Biochemist: What is the target?

Structural biologist: A PrpR N-terminal domain-containing protein from Clostridioides difficile, possibly just one domain of it. The site combines an aromatic, hydrophobic patch with charged and polar side chains. All structures and binding effects here are predicted by computation, not measured at the bench.

Biochemist: The target sequence is: MKEILVIAPTKGTYEKSIHIVKKNKYTNIDVVFGNLKEGIPLAEKSINHGTRIIISRGGTYNMLKATYNIPIVEIKVDAYDIIKSYKEVKKFQRTIWNNWI

The starting binder, a nanobody numbered sequentially along its chain, is: QVQLVESGGGLVQAGGSLRLSCAASGRTLSILAMGWFRQAPGKEREFVAAISVSGGTTYYADSVKGRFTISRDNAKNTVYLQMNSLKPEDTAVYYCAAKYFSDSSSGLSTLDYWGQGTQVTVSS

How do they meet?

Structural biologist: CDR1 lies against target Arg52 and Asn69, and CDR2 against Glu3 and Trp97. CDR3 reaches target Lys65, Pro71, Phe92 and Trp100, with the nanobody's framework also covering Trp100.

Biochemist: Take Ala50→His + Thr57→Asn in CDR2. Ala50 sits against target Trp97 and Trp100, while Thr57 touches Trp97 and hydrogen-bonds to Glu3.

Structural biologist: That variant ranks far worse than the start and has no reliable binding pose. Histidine may be too bulky beside the tryptophans, though the asparagine could also be responsible.

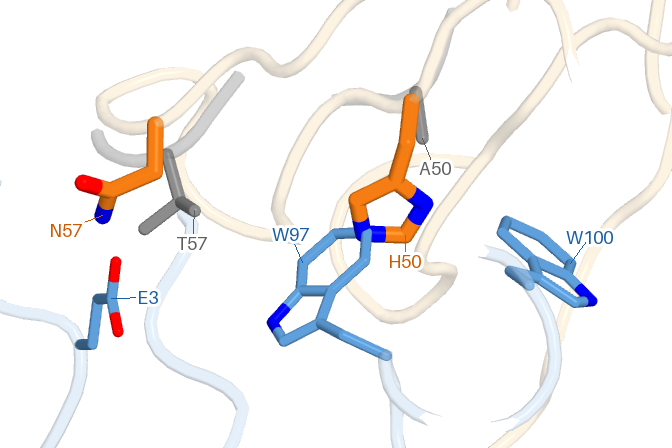
Ala50→His + Thr57→Asn overlaid on the earlier pose near target Glu3, Trp97 and Trp100, with old side chains gray, new ones orange and target residues blue. In every panel, a dashed line is a polar contact in that particular model; some don't hold up in repeat predictions, and the text doesn't count them.

Biochemist: What about Leu29→Arg + Ile31→Gln in CDR1? Both original residues hydrogen-bond to target Arg52 through their backbones.

Structural biologist: It also ranks far lower, with no dependable placement. Losing these hydrophobic side chains may reshape the loop, and the new arginine could repel target Arg52.

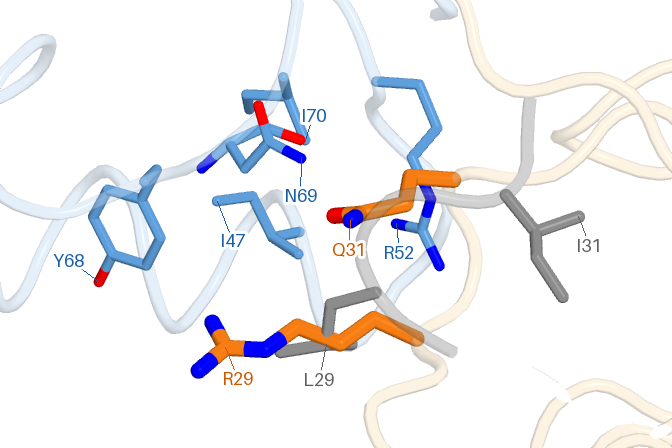
Leu29→Arg + Ile31→Gln overlaid on the earlier pose near target Ile47, Arg52 and Asn69.

Biochemist: Consider Ser54→Leu + Phe101→Leu + Asp103→Glu. Ser54 touches target Glu3. In CDR3, Phe101 rests against target Asn69, Ile70, Pro71 and Phe92, its backbone bonding to Asn69, and Asp103 forms a salt bridge with Lys65.

Structural biologist: The combination is predicted to be very harmful, leaving the pose uncertain. Leucine may cover that patch less well than a flat ring, but the three effects can't be separated.

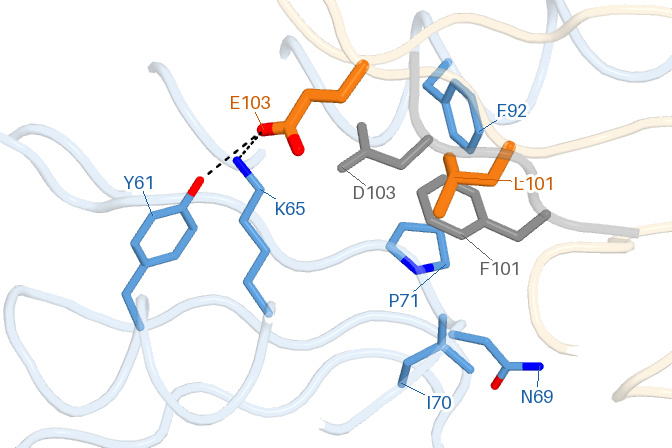
Phe101→Leu + Asp103→Glu near target Lys65, Asn69, Pro71 and Phe92.

Biochemist: And Thr57→Arg + Ser102→Tyr + Leu108→Phe? Thr57 meets target Glu3 and Trp97. In CDR3, Ser102 has no consistent partner and Leu108 touches target Pro71 and Phe92.

Structural biologist: This ranks better and becomes the current lead. Arg57 forms a salt bridge with target Glu3 and lies along Trp97, although Lys90's like charge is close. Phe108 adds target Val73 to the leucine's contacts, while Tyr102 only grazes Asn69. Charge pairing and wider hydrophobic coverage could both contribute.

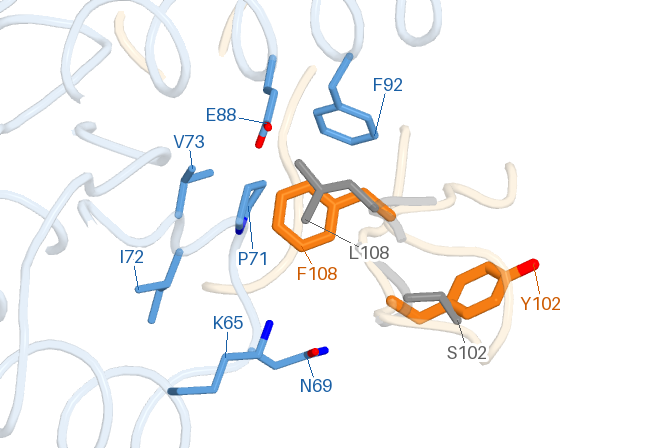
Leu108→Phe + Ser102→Tyr near target Asn69, Pro71, Val73 and Phe92.

Biochemist: How does Ser52→Thr fare? That CDR2 serine sits against target Trp97.

Structural biologist: It ranks below the current lead. Threonine still touches Trp97, and binder Ser54 gains contacts with target Gly50 and Arg52. However, Arg57 loses its salt bridge, and binder Leu29 and Leu32 lose their contacts with target Arg52. The extra methyl may nudge the loops out of position.

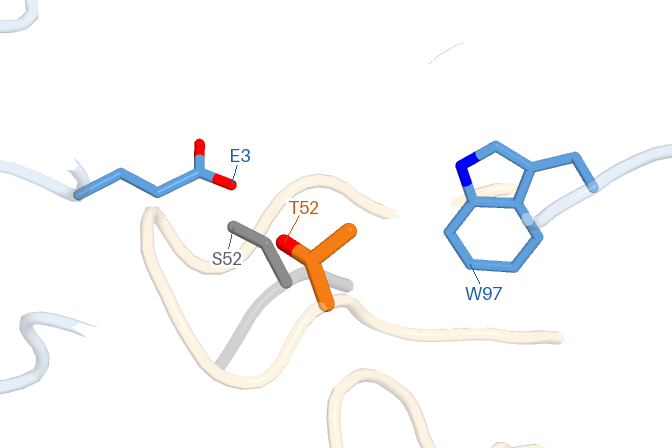
Ser52→Thr near target Glu3 and Trp97.

Biochemist: What happens with Arg57→Gly, at the residue that pairs with target Glu3 and touches Trp97?

Structural biologist: The variant ranks worse. Glycine makes no lasting contact, and although binder Ser54 picks up a hydrogen bond to Glu3, CDR1 loses its hold on target Arg52. This lone substitution suggests the arginine helps seat the nanobody, though glycine's flexibility may matter too.

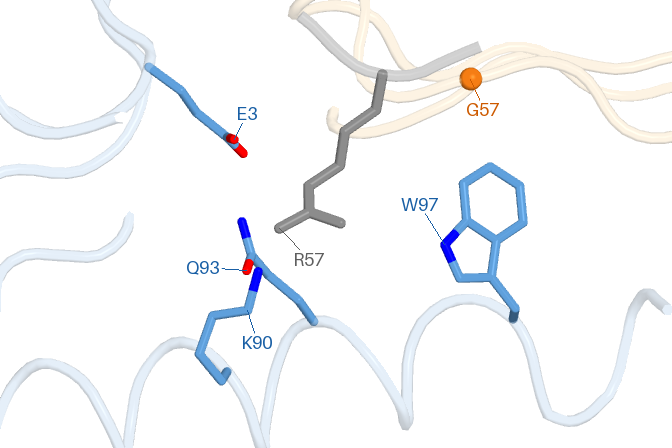
Arg57→Gly near target Glu3, Lys90 and Trp97.

Biochemist: Take Ser30→Val + Ile31→Asp in CDR1. Ser30 hydrogen-bonds to the side chain and backbone of target Asn69, and Ile31's backbone bonds to Arg52.

Structural biologist: It ranks much lower, and no convincing complex emerges. Valine lacks serine's hydroxyl, and aspartate puts a charge where a hydrophobic side chain may support the loop. Either could explain it.

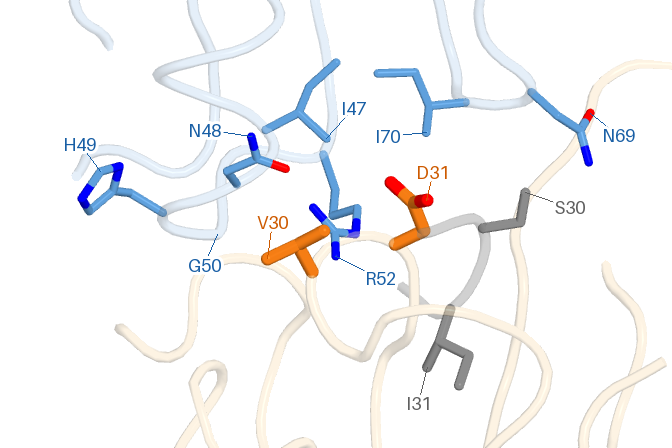
Ser30→Val + Ile31→Asp overlaid on the earlier pose near target Arg52 and Asn69.

Biochemist: And Thr110→Pro? This CDR3 threonine leans on target Phe92.

Structural biologist: Proline is predicted to be strongly harmful, with no trustworthy pose. It restricts the backbone and removes an amide hydrogen, so it probably distorts CDR3.

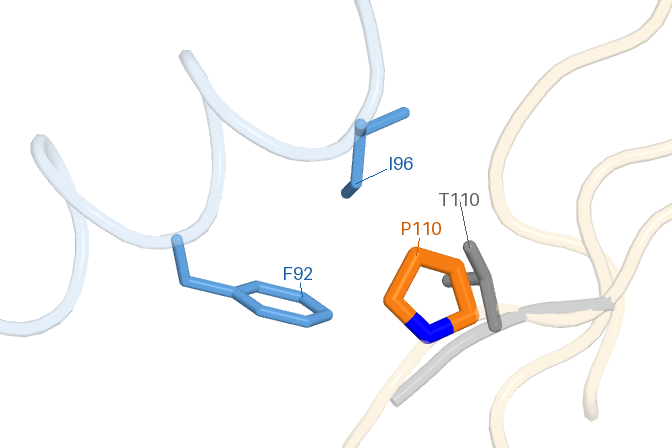
Thr110→Pro near target Phe92 and Ile96.

Biochemist: What of Asp103→Arg + Leu111→Lys? Asp103 has the salt bridge to target Lys65, while Leu111, also in CDR3, makes no regular target contact.

Structural biologist: The pair ranks higher and is now the current lead. Arg103 lies alongside target Lys65 and hydrogen-bonds to the backbone of Tyr68 and Ile70. Arginine's long reach and affinity for carbonyl oxygens plausibly outweigh the lost salt bridge in the prediction. Lys111 has no consistent partner, but an indirect effect remains possible.

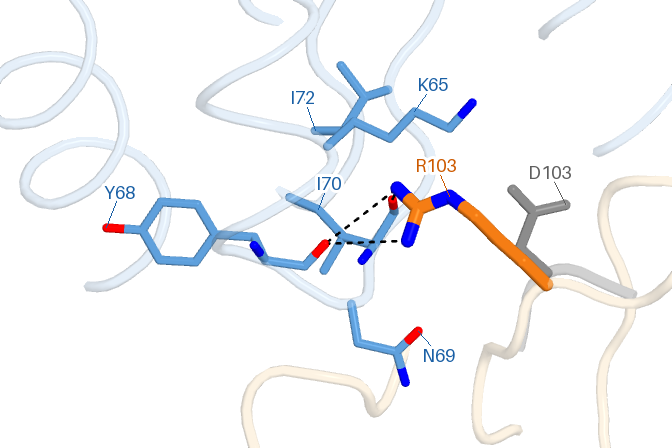
Asp103→Arg near target Lys65, Tyr68 and Ile70.

Biochemist: Consider Arg57→Thr + Ser104→Asp + Phe108→Leu. In this lead's model, Arg57 is near target Lys90, without a steady bridge to Glu3. Ser104 in CDR3 has no regular contact, and Phe108 covers target Pro71, Val73 and Phe92.

Structural biologist: That ranks worse. Thr57 touches target Trp97, Asp104 finds no partner, and Leu108 no longer reaches Val73, though Arg103 gains a bond to the backbone of target Ile72. Reduced hydrophobic coverage is one possible cause among the three changes.

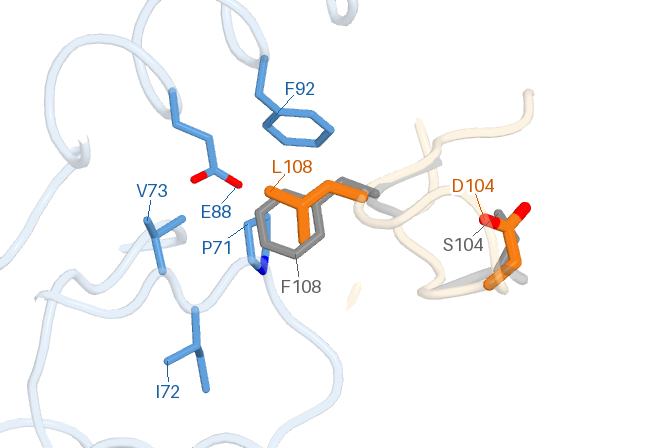
Phe108→Leu + Ser104→Asp near target Pro71, Val73 and Phe92.

Biochemist: How about Val53→Ala, where CDR2 touches target Arg52?

Structural biologist: It is predicted to be helpful and takes over as the current lead. Alanine keeps the Arg52 contact, while binder Ser54 stops touching target Glu3. Those contacts don't explain the gain, though a smaller side chain may let the loop settle closer.

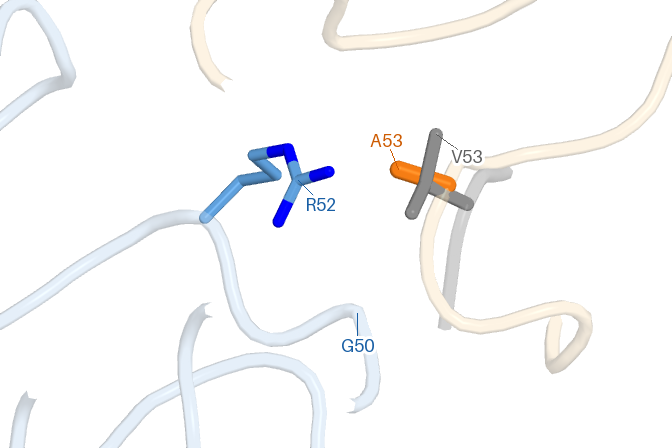
Val53→Ala near target Gly50 and Arg52.

Biochemist: Take Ser30→Thr + Arg57→Tyr + Asp112→Ala. Ser30 hydrogen-bonds to target Asn69, and Arg57 here bridges to Glu3 and touches Trp97. Asp112 in CDR3 lies against target Trp100 and hydrogen-bonds to it.

Structural biologist: The variant ranks far below the current lead. Thr30 touches Asn69 without hydrogen bonding, Tyr57 keeps only an uncharged contact with Glu3, and Ala112 lets go of Trp100. Binder Ser54 also loses a backbone bond to target Gly50. The polar losses probably add up.

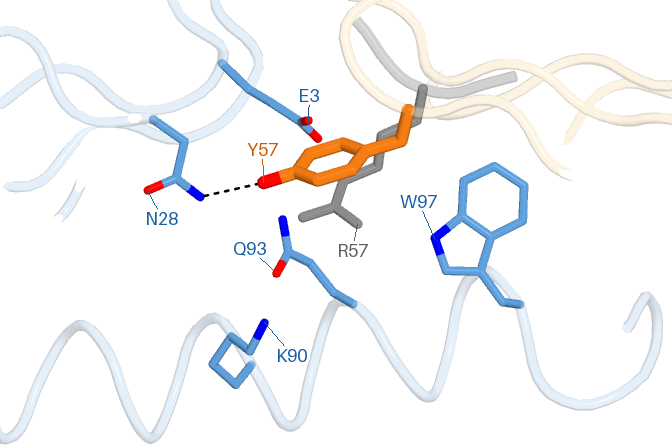
Arg57→Tyr near target Glu3, Lys90 and Trp97.

Biochemist: And Phe101→Tyr + Arg103→Asp? Phe101 spans target Asn69 to Pro71 and Phe92, while Arg103 touches Lys65 and bonds to the backbone of Tyr68 and Ile70.

Structural biologist: It ranks far worse, without a credible pose. Aspartate cannot donate arginine's hydrogen bonds, yet earlier designs dock with it, so tyrosine's hydroxyl may also fit poorly in this largely hydrophobic spot.

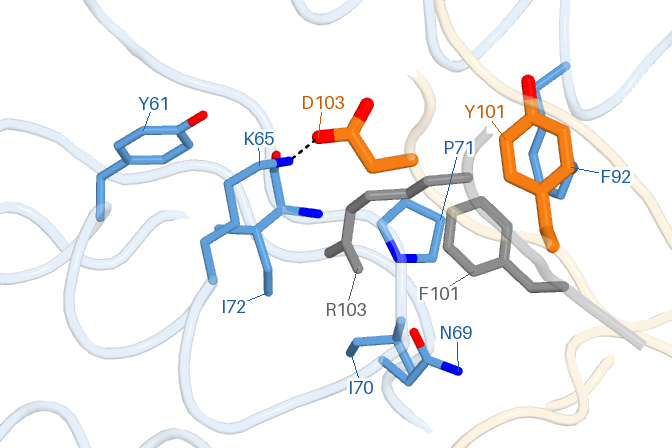
Phe101→Tyr + Arg103→Asp near target Lys65, Ile70, Pro71 and Phe92.

Biochemist: What does Leu32→Asn do? That CDR1 leucine nestles against target Arg52, Phe92 and Ile96.

Structural biologist: This single substitution is predicted to be very harmful. Asparagine keeps Arg52 and Ile96 but loses Phe92. Binder Ser54 regains contact with target Glu3, while Arg57 packs less against it and Ser30 loses a hydrogen bond to Asn69. A polar amide probably suits this greasy patch badly.

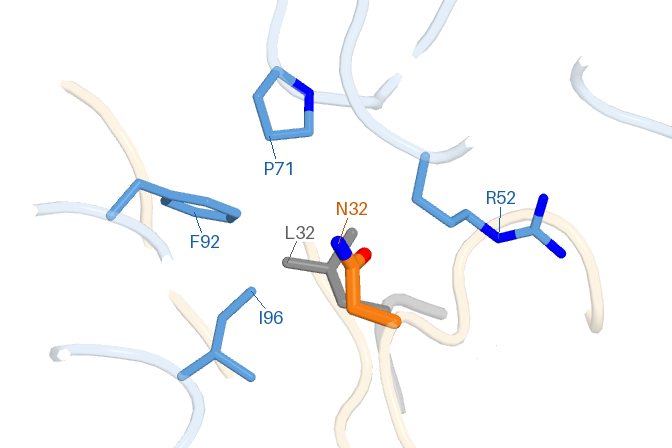
Leu32→Asn near target Arg52, Phe92 and Ile96.

Biochemist: Consider Arg57→Thr + Arg103→Asp. The first arginine engages target Glu3 and Trp97, the second Lys65 and the nearby backbone.

Structural biologist: Restoring both starting residues ranks much lower. Thr57 only brushes Glu3 and Trp97, and Asp103 recovers its salt bridge to Lys65 but lacks the backbone bonds. The arginines appear valuable together, though their shares are unresolved.

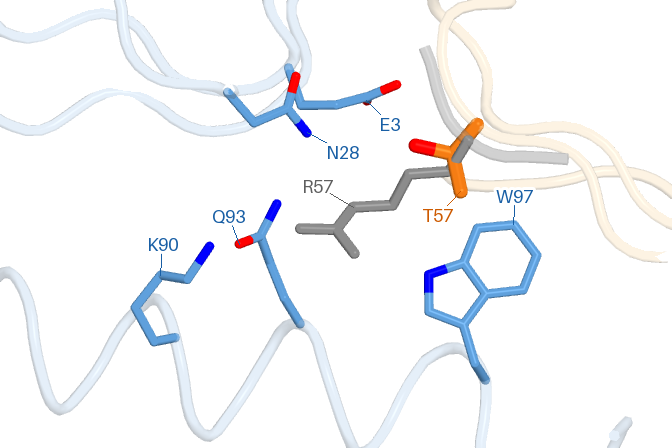
Arg57→Thr near target Glu3, Lys90 and Trp97.

Biochemist: What about Tyr59→Lys + Phe101→Tyr? Tyr59 in CDR2 rests on target Trp97 and Ile101, and binder Phe101 covers target Asn69 to Pro71 and Phe92.

Structural biologist: This ranks far worse, and its placement is unreliable. Lysine gives up an aromatic contact, and the hydroxyl at binder position 101 is again a suspect, although it never appears alone.

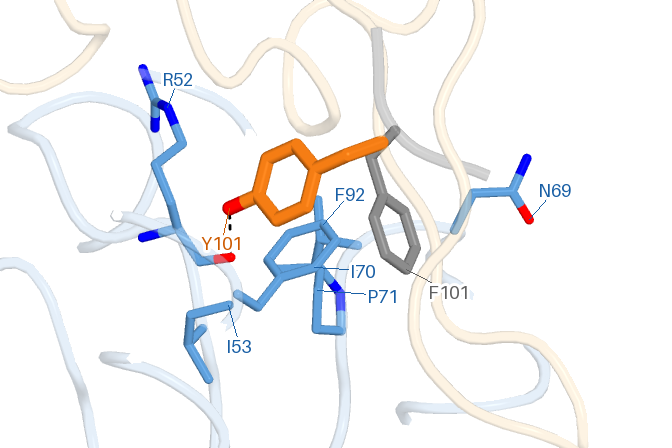
Phe101→Tyr near target Asn69, Ile70, Pro71 and Phe92.

Biochemist: Which design comes out best overall?

Structural biologist: The one carrying Val53→Ala + Thr57→Arg + Ser102→Tyr + Asp103→Arg + Leu108→Phe + Leu111→Lys. It ranks far better than the start, with a confidently predicted interface.

Its sequence is: QVQLVESGGGLVQAGGSLRLSCAASGRTLSILAMGWFRQAPGKEREFVAAISASGGRTYYADSVKGRFTISRDNAKNTVYLQMNSLKPEDTAVYYCAAKYFYRSSSGFSTKDYWGQGTQVTVSS

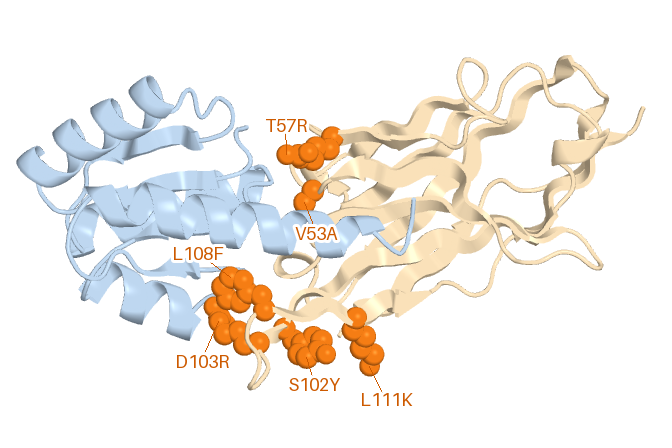
The whole final complex, with the target pale blue, the binder pale orange and side chains that differ from the start as orange spheres.

Biochemist: So what does this target want from a binder?

Structural biologist: The predictions favor hydrophobic cover around target Pro71, Val73, Phe92 and Ile96, supplied by binder Leu32, Phe101 and Phe108. Target Trp97 and Trp100 sit against small residues, binder Ala50 and Ser52, flanked by aromatic Phe37, Phe47 and Tyr59. Beside target Arg52, alanine is preferred to valine at binder position 53.

They also favor long hydrogen-bond donors: binder Arg57 toward target Glu3, and Arg103 toward the backbone of Tyr68 and Ile70. The best design keeps Ser30's hydroxyl on target Asn69, Asp112's carboxylate on Trp100, and the CDR1 backbone on Arg52.

Substitutions made alone argue against asparagine at binder position 32, threonine at 52, glycine at 57 and proline at 110. Less certainly, since the evidence comes from combinations, the predictions disfavor bulk at 50, polar side chains at 29 and 31, and replacing the aromatic residues at 59 and 101.